# Mutating a nanobody against a YbjN domain-containing protein

The surface that the nanobody covered lay almost entirely on β-strands of its target, a YbjN domain-containing protein from Eubacteriales. It mixed aliphatic and aromatic side chains with charged ones, and offered backbone groups for hydrogen bonding. All structures and binding outcomes described here were computed, not measured.

Target sequence: MDFEKRKFEVMDSLRDADLLESFDILEDDHQALLLRTYQKIDETQAHCIISIIMSSDSAYSLIYYVFAKLADFSKQSTIIEFLNKLNNDSILMKYYIDEQNHIVGAINYIGIDTNFNSSEFINLMEIGFSEIIDAYNKIKNLI

Starting nanobody sequence: QVQLQESGGGLVQPGGSLRLSCAASGTGFSLDHAGWYRQAPGKERELVASIFPYDITYYAESVEGRFTISRDNVKNTLYLQMNSLKPEDTAMYYCRDGEADSWGQGTQVTVSS

Predicted starting complex, target first:
Amino acid sequence: MDFEKRKFEVMDSLRDADLLESFDILEDDHQALLLRTYQKIDETQAHCIISIIMSSDSAYSLIYYVFAKLADFSKQSTIIEFLNKLNNDSILMKYYIDEQNHIVGAINYIGIDTNFNSSEFINLMEIGFSEIIDAYNKIKNLI
Amino acid sequence: QVQLQESGGGLVQPGGSLRLSCAASGTGFSLDHAGWYRQAPGKERELVASIFPYDITYYAESVEGRFTISRDNVKNTLYLQMNSLKPEDTAMYYCRDGEADSWGQGTQVTVSS
């Protein structure tokens, strides 16, 4: 019941922001919601994949951004040092290299029942995307 | 205007394989965000597989491990390799380009003994 309400409110907030049509609905059942979109990073050829991940057995709702891939492993140490600087400067985002060698940012939002605010959650997603654009522009010459 | 043309469907026995192709032409398409859907008679169209930038893929649970989505950006073609086909895979298969939000006309896959 509560999870179905959170899913509805997230999708309704995306609709109100004119964003819902840009998202693919990859999973939508009683246990999970997986929404995914792809957005170009301004005038660049680069892309950002944005995923919204929700689960019925968790109080966390996740916004997950993939904005680059580490293809040249000789640059790994330099990239890790740069991600550490991004993490030191960011209040909102966790930056890391995932197990698939993607360079990612993640936002964890905690809320269920009356403490879940879908408009705040979607606003965090939009603020996060702006931060990803800045991060990409700083890292693009290292990768 | 984007044009998507599926091919490679046909009749195959259970356990067989098929490779579907979707040739993209025109303007406004991008195989960086594309997918395969299927529709069996009397059922709703469902996502089978999708591909995103950085080679991120998604597969429906019913086909994971048996089907592989891929693309060739030189040929502007999206592929679906279907192995270990089952009768329940029988459907009309459609490709979709997410950038242009456009669909092909479909190719029929029939799996029967």
């Amino acid at each position: 019941m509560d999870f179905e309400k959170r899913k509805f409110e997230v999708m309704d907030s995306l609709r109100d922001a004119d964003l819902l049509e840009s998202f693919d609905i990859l999973e939508d059942d009683h246990q999970a919601l997986l929404l995914r979109t792809y957005q170009k990073i301004d005038e660049t050829q680069a892309h950002c994949i944005i995923s919204i991940i929700m689960s019925s057995d968790s109080a966390y709702s996740l916004i997950y951004y993939v904005f680059a891939k580490l293809a040249d492993f000789s640059k790994q140490s330099t990239i890790i040092e740069f991600l550490n600087k991004l993490n030191n400067d960011s209040i909102l985002m966790k930056y890391y290299i995932d197990e698939q060698n993607h360079i990612v940012g993640a936002i964890n939002y905690i809320g269920i029942d009356t403490n879940f605010n879908s408009s705040e959650f979607i606003n965090l997603m939009e603020i996060g995307f702006s931060e990803i654009i800045d991060a990409y522009n700083k890292i693009k010459n290292l990768i | 205007q984007v044009q998507l043309q599926e091919s490679g469907g046909g009749l195959v026995q259970p356990g067989g394989s098929l490779r579907l192709s979707c040739a993209a032409s025109g303007t406004g398409f991008s195989l960086d965000h594309a997918g395969w859907y299927r529709q069996a008679p009397g059922k709703e169209r469902e996502l089978v597989a999708s591909i995103f930038p950085y080679d991120i893929t998604y597969y429906a649970e019913s086909v994971e491990g048996r089907f592989t989505i891929s693309r060739d950006n030189v040929k502007n073609t999206l592929y679906l390799q279907m192995n270990s086909l089952k009768p329940e895979d029988t459907a009309m298969y459609y490709c979709r380009d997410g950038e242009a939000d456009s669909w092909g006309q479909g190719t029929q896959v029939t799996v029967s003994s």

Residues are numbered sequentially along each chain, not by an antibody scheme.

In the starting model, the nanobody's CDR2 loop supplied Phe52, Pro53, Tyr54 and Ile56, which gathered around target Ile49, while its Tyr58 lay against target Leu26, Glu27 and Leu34. From CDR1, His33 hydrogen-bonded to target Asp24. From CDR3, Arg96 formed a salt bridge with the same aspartate, and Glu99 reached target Tyr38 and Lys40. Each design was made from, and compared with, the best sequence up to that point, called the parent sequence.

Design 1. According to the structural model, Y54S greatly decreased binding to the target. In the parent sequence, Tyr54 rested against target His47, Ile49, Val66, Phe67 and Ala68 and hydrogen-bonded to the backbone of His47 and Phe67. The serine variant could not be placed reliably on the target. Serine keeps a hydroxyl but has neither the reach nor the ring of tyrosine, so it probably left this patch uncovered.

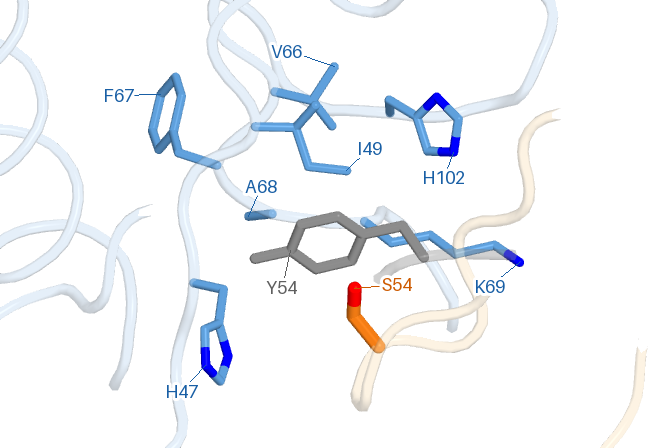
Y54S, with the old side chain in gray, the new one in orange and target residues, including His47, Val66 and Phe67, in blue. Throughout, dashed lines are the polar contacts of just the one model drawn; the text counts only contacts that most of the models share.

Design 2. Once S50G was introduced, the nanobody became a much weaker binder in the prediction. Ser50, in CDR2, had only grazed target Leu26, yet the variant had no dependable binding position. So slight a contact does not explain the loss, although glycine's flexibility may have unsettled the loop.

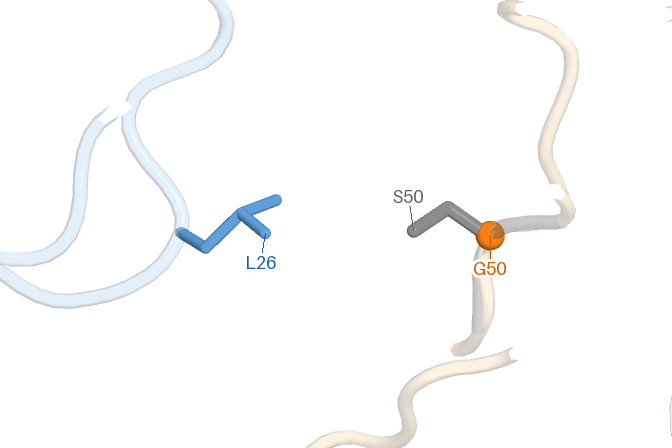
S50G overlaid on the parent's pose, beside target Leu26.

Design 3. With S50A, F52I, I56P and Y58H combined, predicted binding suffered badly, and no convincing complex emerged. Phe52 had lain against target Arg36 and Ile49, Ile56 against Ile49, Val66 and His102, and Tyr58 had hydrogen-bonded to the backbone of Leu26. The mutations removed one ring, shrank another and constrained the backbone with proline, so no single cause could be identified.

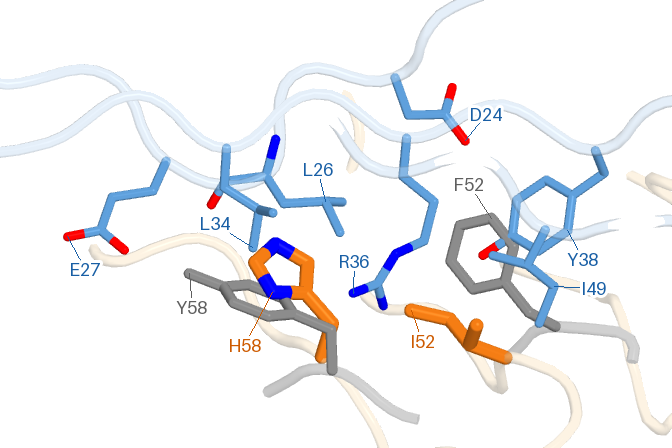
Y58H and F52I near target Leu26, Glu27, Arg36 and Ile49.

Design 4. With D32L, F52Y, Y54G and Y58R, the binder appeared in the model to hold the target far less tightly, and its placement was uncertain. Asp32, in CDR1, had been at the fringe of target Tyr38 and His47. Stripping the side chain from position 54 was a plausible cause, given design 1, but the other mutations may also have contributed.

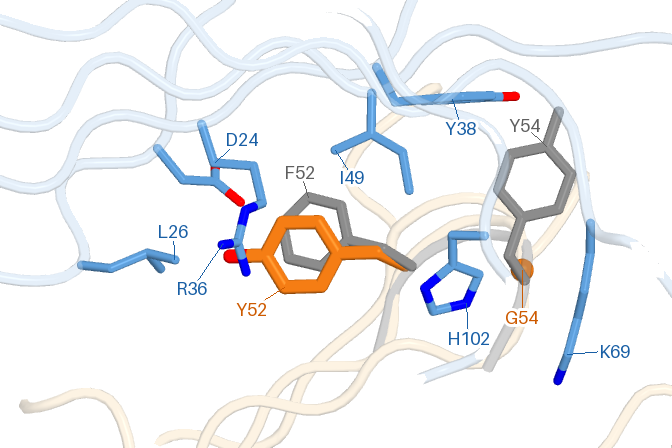
Y54G and F52Y overlaid on the parent's pose, near target Arg36, Ile49 and His102.

Design 5. According to the structural model, F52L, Y54R, Y58G and E99G together sharply decreased binding. They removed three aromatic rings from the interface, along with the carboxylate that had paired with target Lys40 and hydrogen-bonded to Tyr38. No trustworthy complex remained from which to separate these effects.

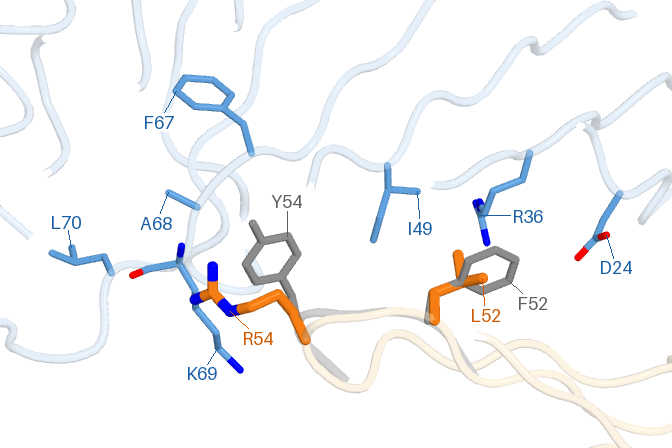
Y54R and F52L overlaid on the parent's pose, near target Arg36, Ile49 and Phe67.

Design 6. Once Y54H was introduced, the nanobody was predicted to be a far weaker binder, with no well-defined position on the target. Histidine is aromatic, but smaller and more polar than tyrosine. Together with design 1, this suggested that the patch around target Val66, Phe67 and Ala68 needed a large, mostly nonpolar ring.

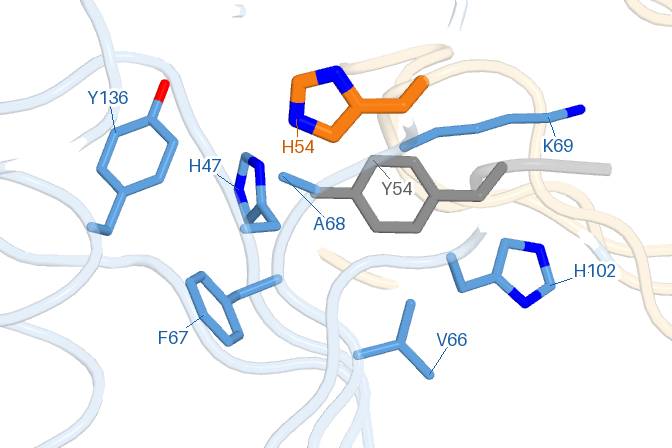
Y54H near target His47, Val66, Phe67 and Ala68.

Design 7. In the case of I56L, predicted binding improved. Leu56 kept the isoleucine's contacts with target Ile49 and His102 but exchanged Val66 for Arg36, and nearby Tyr54 gained a contact with target Lys69. Leucine is the same size as isoleucine but branches farther from the backbone, so the gain probably came from a better fit in shape. This design became the parent sequence.

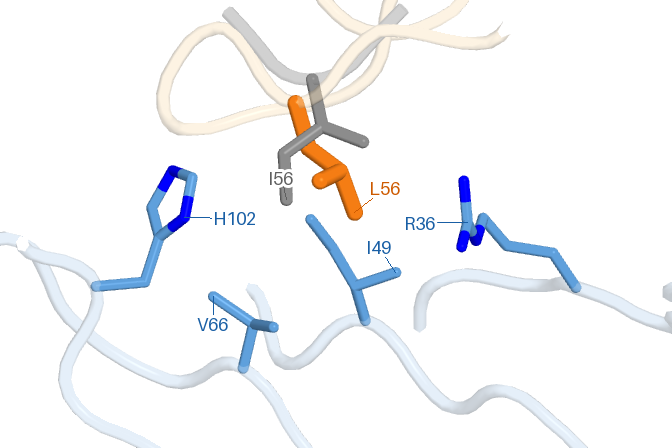
I56L among target Arg36, Ile49, Val66 and His102.

Design 8. With F52W, the binder appeared in the model to bind the target more tightly. Where phenylalanine had touched target Arg36 and Ile49, tryptophan spread across Asp24, Leu26, Arg36, Thr37 and Tyr38. Its broad double ring likely covered more of the strand surface, and such rings generally sit well against arginine. The mutation joined I56L in the parent sequence.

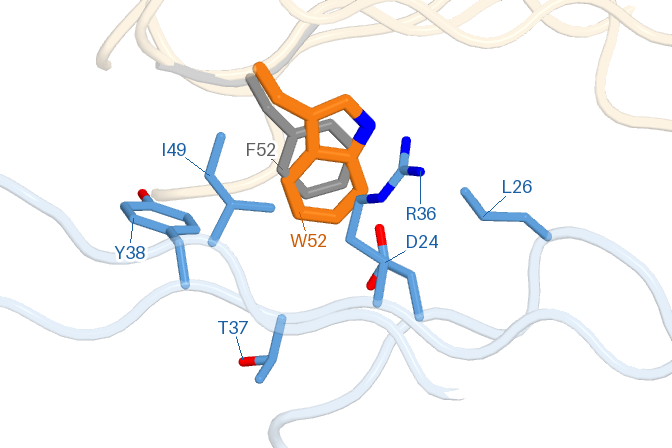
F52W near target Asp24, Leu26, Arg36 and Tyr38.

Design 9. According to the structural model, P53A strongly decreased binding to the target. Pro53 had nestled against target Tyr38, His47 and Ile49, whereas the alanine variant gave no reliable complex. Proline offers a compact nonpolar ring and also restricts the backbone, so alanine may have cost both contact surface and the shape of CDR2.

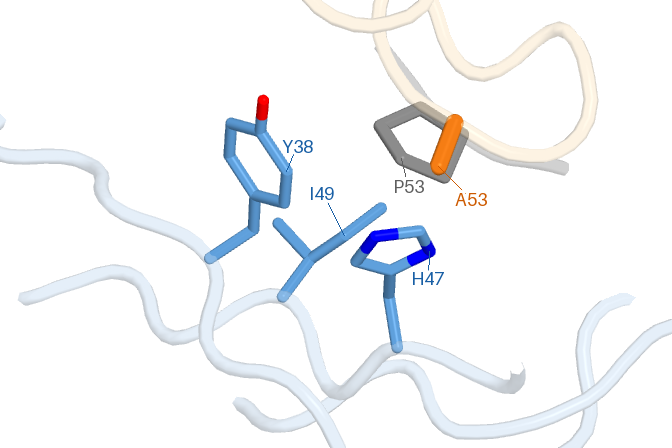
P53A overlaid on the parent's pose, near target Tyr38, His47 and Ile49.

Design 10. Once F29S was introduced, the nanobody became neither a clearly tighter nor a clearly weaker binder in the prediction. Neither residue at this CDR1 position made lasting contact with the target, which probably explains why so large a chemical change mattered so little. The parent sequence kept Phe29.

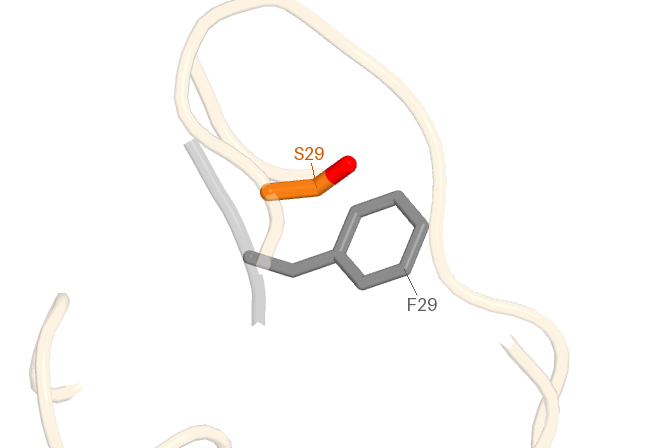
F29S, with no target residue close enough to be drawn.

Design 11. In the case of W52V, predicted binding suffered greatly. Valine touched only target Arg36 and Ile49, giving up Asp24, Leu26, Thr37 and Tyr38. The binder's Leu56 also lost its contact with Arg36, and a new hydrogen bond from Ser50 to that arginine evidently did not compensate. This supported the inference that position 52 rewarded a broad ring.

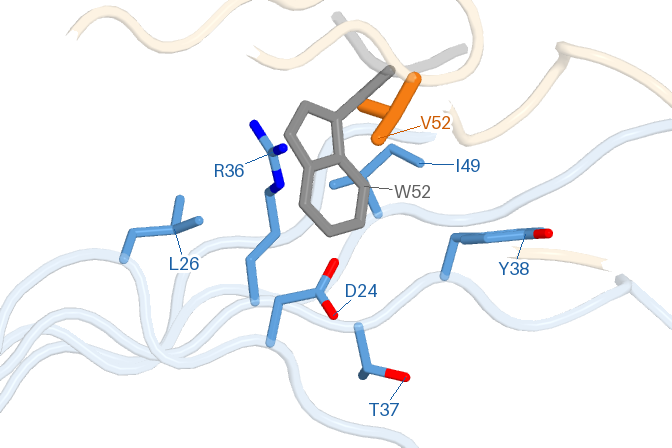
W52V near target Leu26, Arg36, Tyr38 and Ile49.

Design 12. With G28S, S50D, Y54W and D101N, the binder appeared in the model to bind more tightly. Trp54 kept the contacts with target Val66, Phe67, Ala68 and Lys69 and the hydrogen bonds to the His47 backbone and His102. It lost the tyrosine's packing against His47 and Ile49 and its hydrogen bond to Phe67. Asp50 sat near target Asp24, normally an unfavorable pairing of charges, while positions 28 and 101 made no stable contact before or after. The contacts did not explain the gain, and no one mutation could be credited. All four entered the parent sequence.

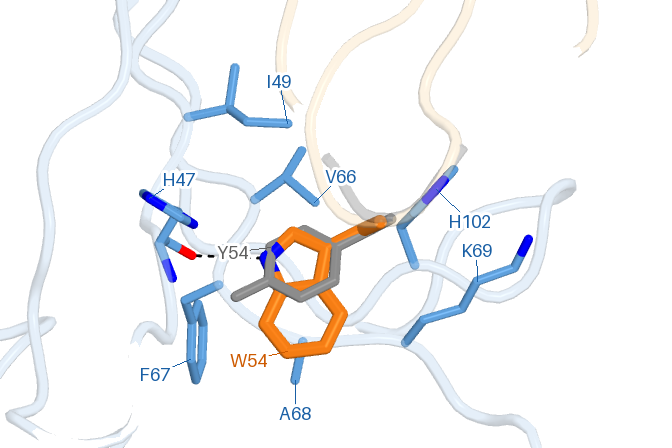
Y54W near target His47, Val66, Phe67 and Lys69.

Design 13. According to the structural model, L31F left binding essentially unaffected. Like position 29, this CDR1 site had no persistent contact with the target, and the added ring found none. Leu31 was retained.

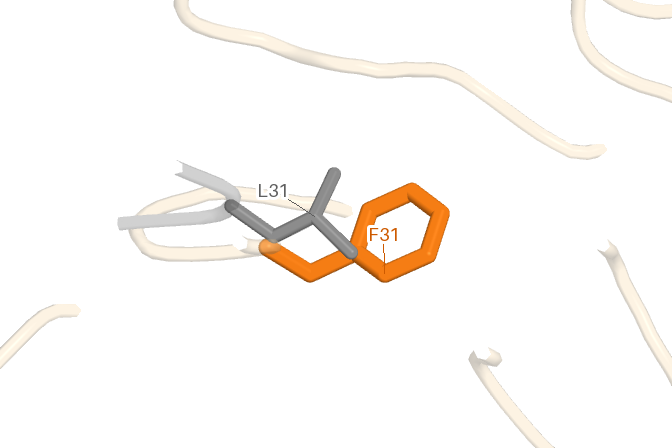
L31F, with no target residue near enough to be shown.

Design 14. Once P53A, D55N, L56F and E99T were introduced, the nanobody became a much weaker predicted binder and could not be positioned with confidence. Asp55 had only brushed target Lys69 and His102, but Leu56 had fitted against Arg36, Ile49 and His102, and Glu99 had hydrogen-bonded to Tyr38. P53A had been damaging alone and may have been sufficient here, so little could be learned about the other three.

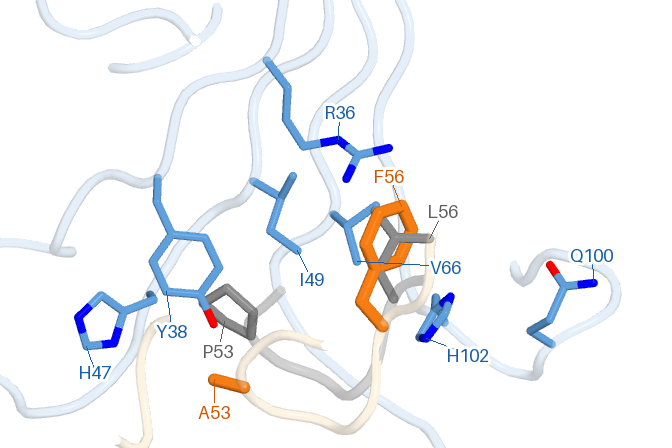
L56F and P53A near target Arg36, Tyr38, His47 and Ile49.

Design 15. In the case of H33Y, predicted binding suffered severely. Like histidine, Tyr33 hydrogen-bonded to target Asp24 and rested on Tyr38. It also packed against Asp24, and the binder's Asp50 was no longer close to that like charge. These seemingly harmless changes did not account for the result, a reminder that preserving contacts need not preserve predicted affinity.

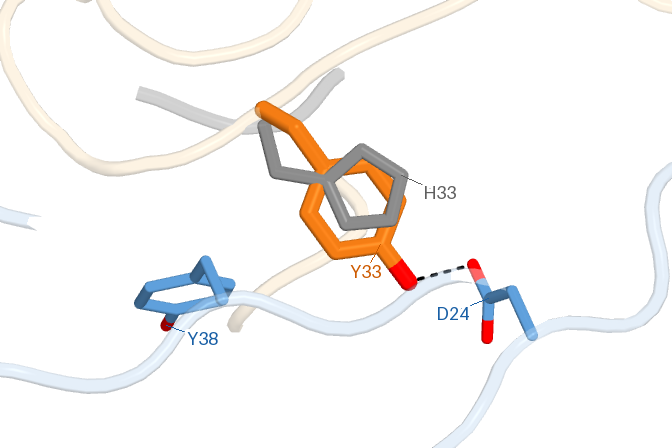
H33Y beside target Asp24 and Tyr38.

Design 16. With W54Y, D55N, L56R and E99H, the binder appeared in the model to bind far less tightly, and no credible complex was found. Tyrosine had served at position 54 in earlier parent sequences, so suspicion fell more on the other mutations. Arg56 put a positive charge where leucine had touched target Arg36 and Ile49, and two negative charges were removed, but none of these changes was tested alone.

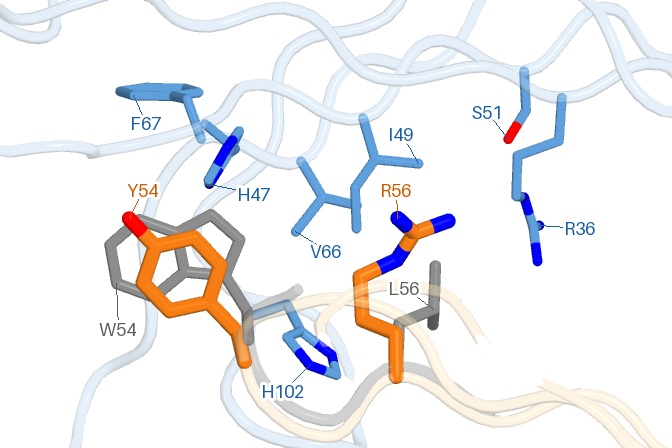
W54Y and L56R overlaid on the parent's pose, near target Arg36, Ile49 and Val66.

Design 17. According to the structural model, D32Y, H33L, W54Q and L56W together greatly decreased binding, leaving the binder's position unresolved. Leu33 had no polar side chain to offer target Asp24, Gln54 lacked a ring to cover Val66 through Lys69, and Trp56 was much bulkier than the leucine beside Ile49. Any of these could have contributed.

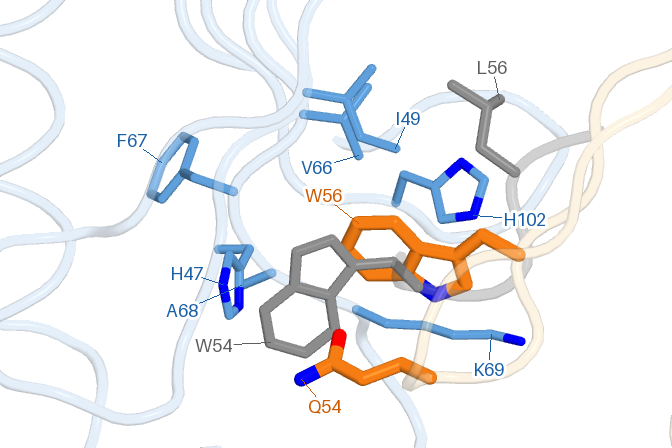
L56W and W54Q near target Ile49, Val66, Phe67 and His102.

Design 18. Once P53D was introduced, the nanobody was predicted to be a far weaker binder, again without a reliable placement. Aspartate put a charge where proline had packed against target Tyr38, His47 and Ile49. Since uncharged alanine had also fared badly, the loss of proline's ring and rigidity was the simpler explanation.

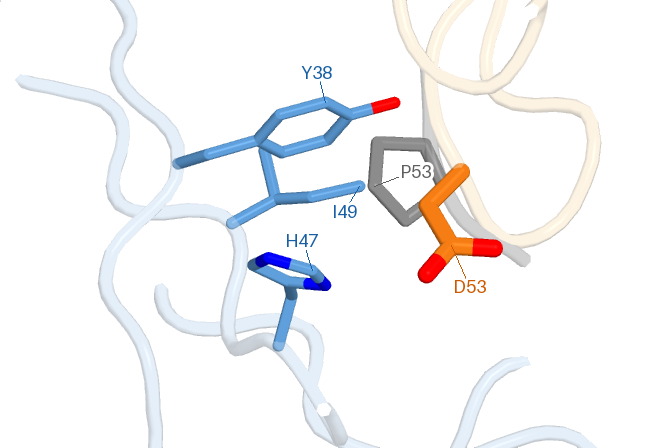
P53D near target Tyr38, His47 and Ile49.

The best sequence overall was design 12, which carried G28S, S50D, F52W, Y54W, I56L and D101N. It was predicted to bind far better than the starting nanobody, and its interface was modelled with confidence.

Final sequence: QVQLQESGGGLVQPGGSLRLSCAASGTSFSLDHAGWYRQAPGKERELVADIWPWDLTYYAESVEGRFTISRDNVKNTLYLQMNSLKPEDTAMYYCRDGEANSWGQGTQVTVSS

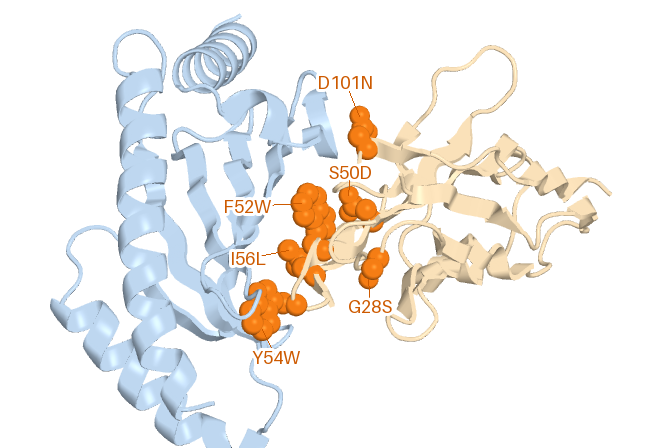
The whole final complex, with the target in pale blue, the binder in pale orange and the side chains that differ from the start as orange spheres.

For this target, the predictions favored an interface carried by CDR2. They preferred tryptophan at binder position 52, spread over target Leu26, Arg36 and Tyr38, and proline at 53, against Tyr38, His47 and Ile49. Position 54 called for a large aromatic residue, tyrosine or tryptophan, over target Val66 through Lys69, and position 56 did better with leucine than isoleucine beside Ile49.

Around this core, the best model kept His33 and Arg96 on target Asp24, Tyr58 on Leu26, Glu27 and Leu34, and Glu99 on Tyr38, although only His33 among these was tested alone. Binder positions 29 and 31 offered little leverage. The predictions argued against small side chains at 52 or 54, histidine at 54, replacing Pro53, glycine at 50 and tyrosine at 33.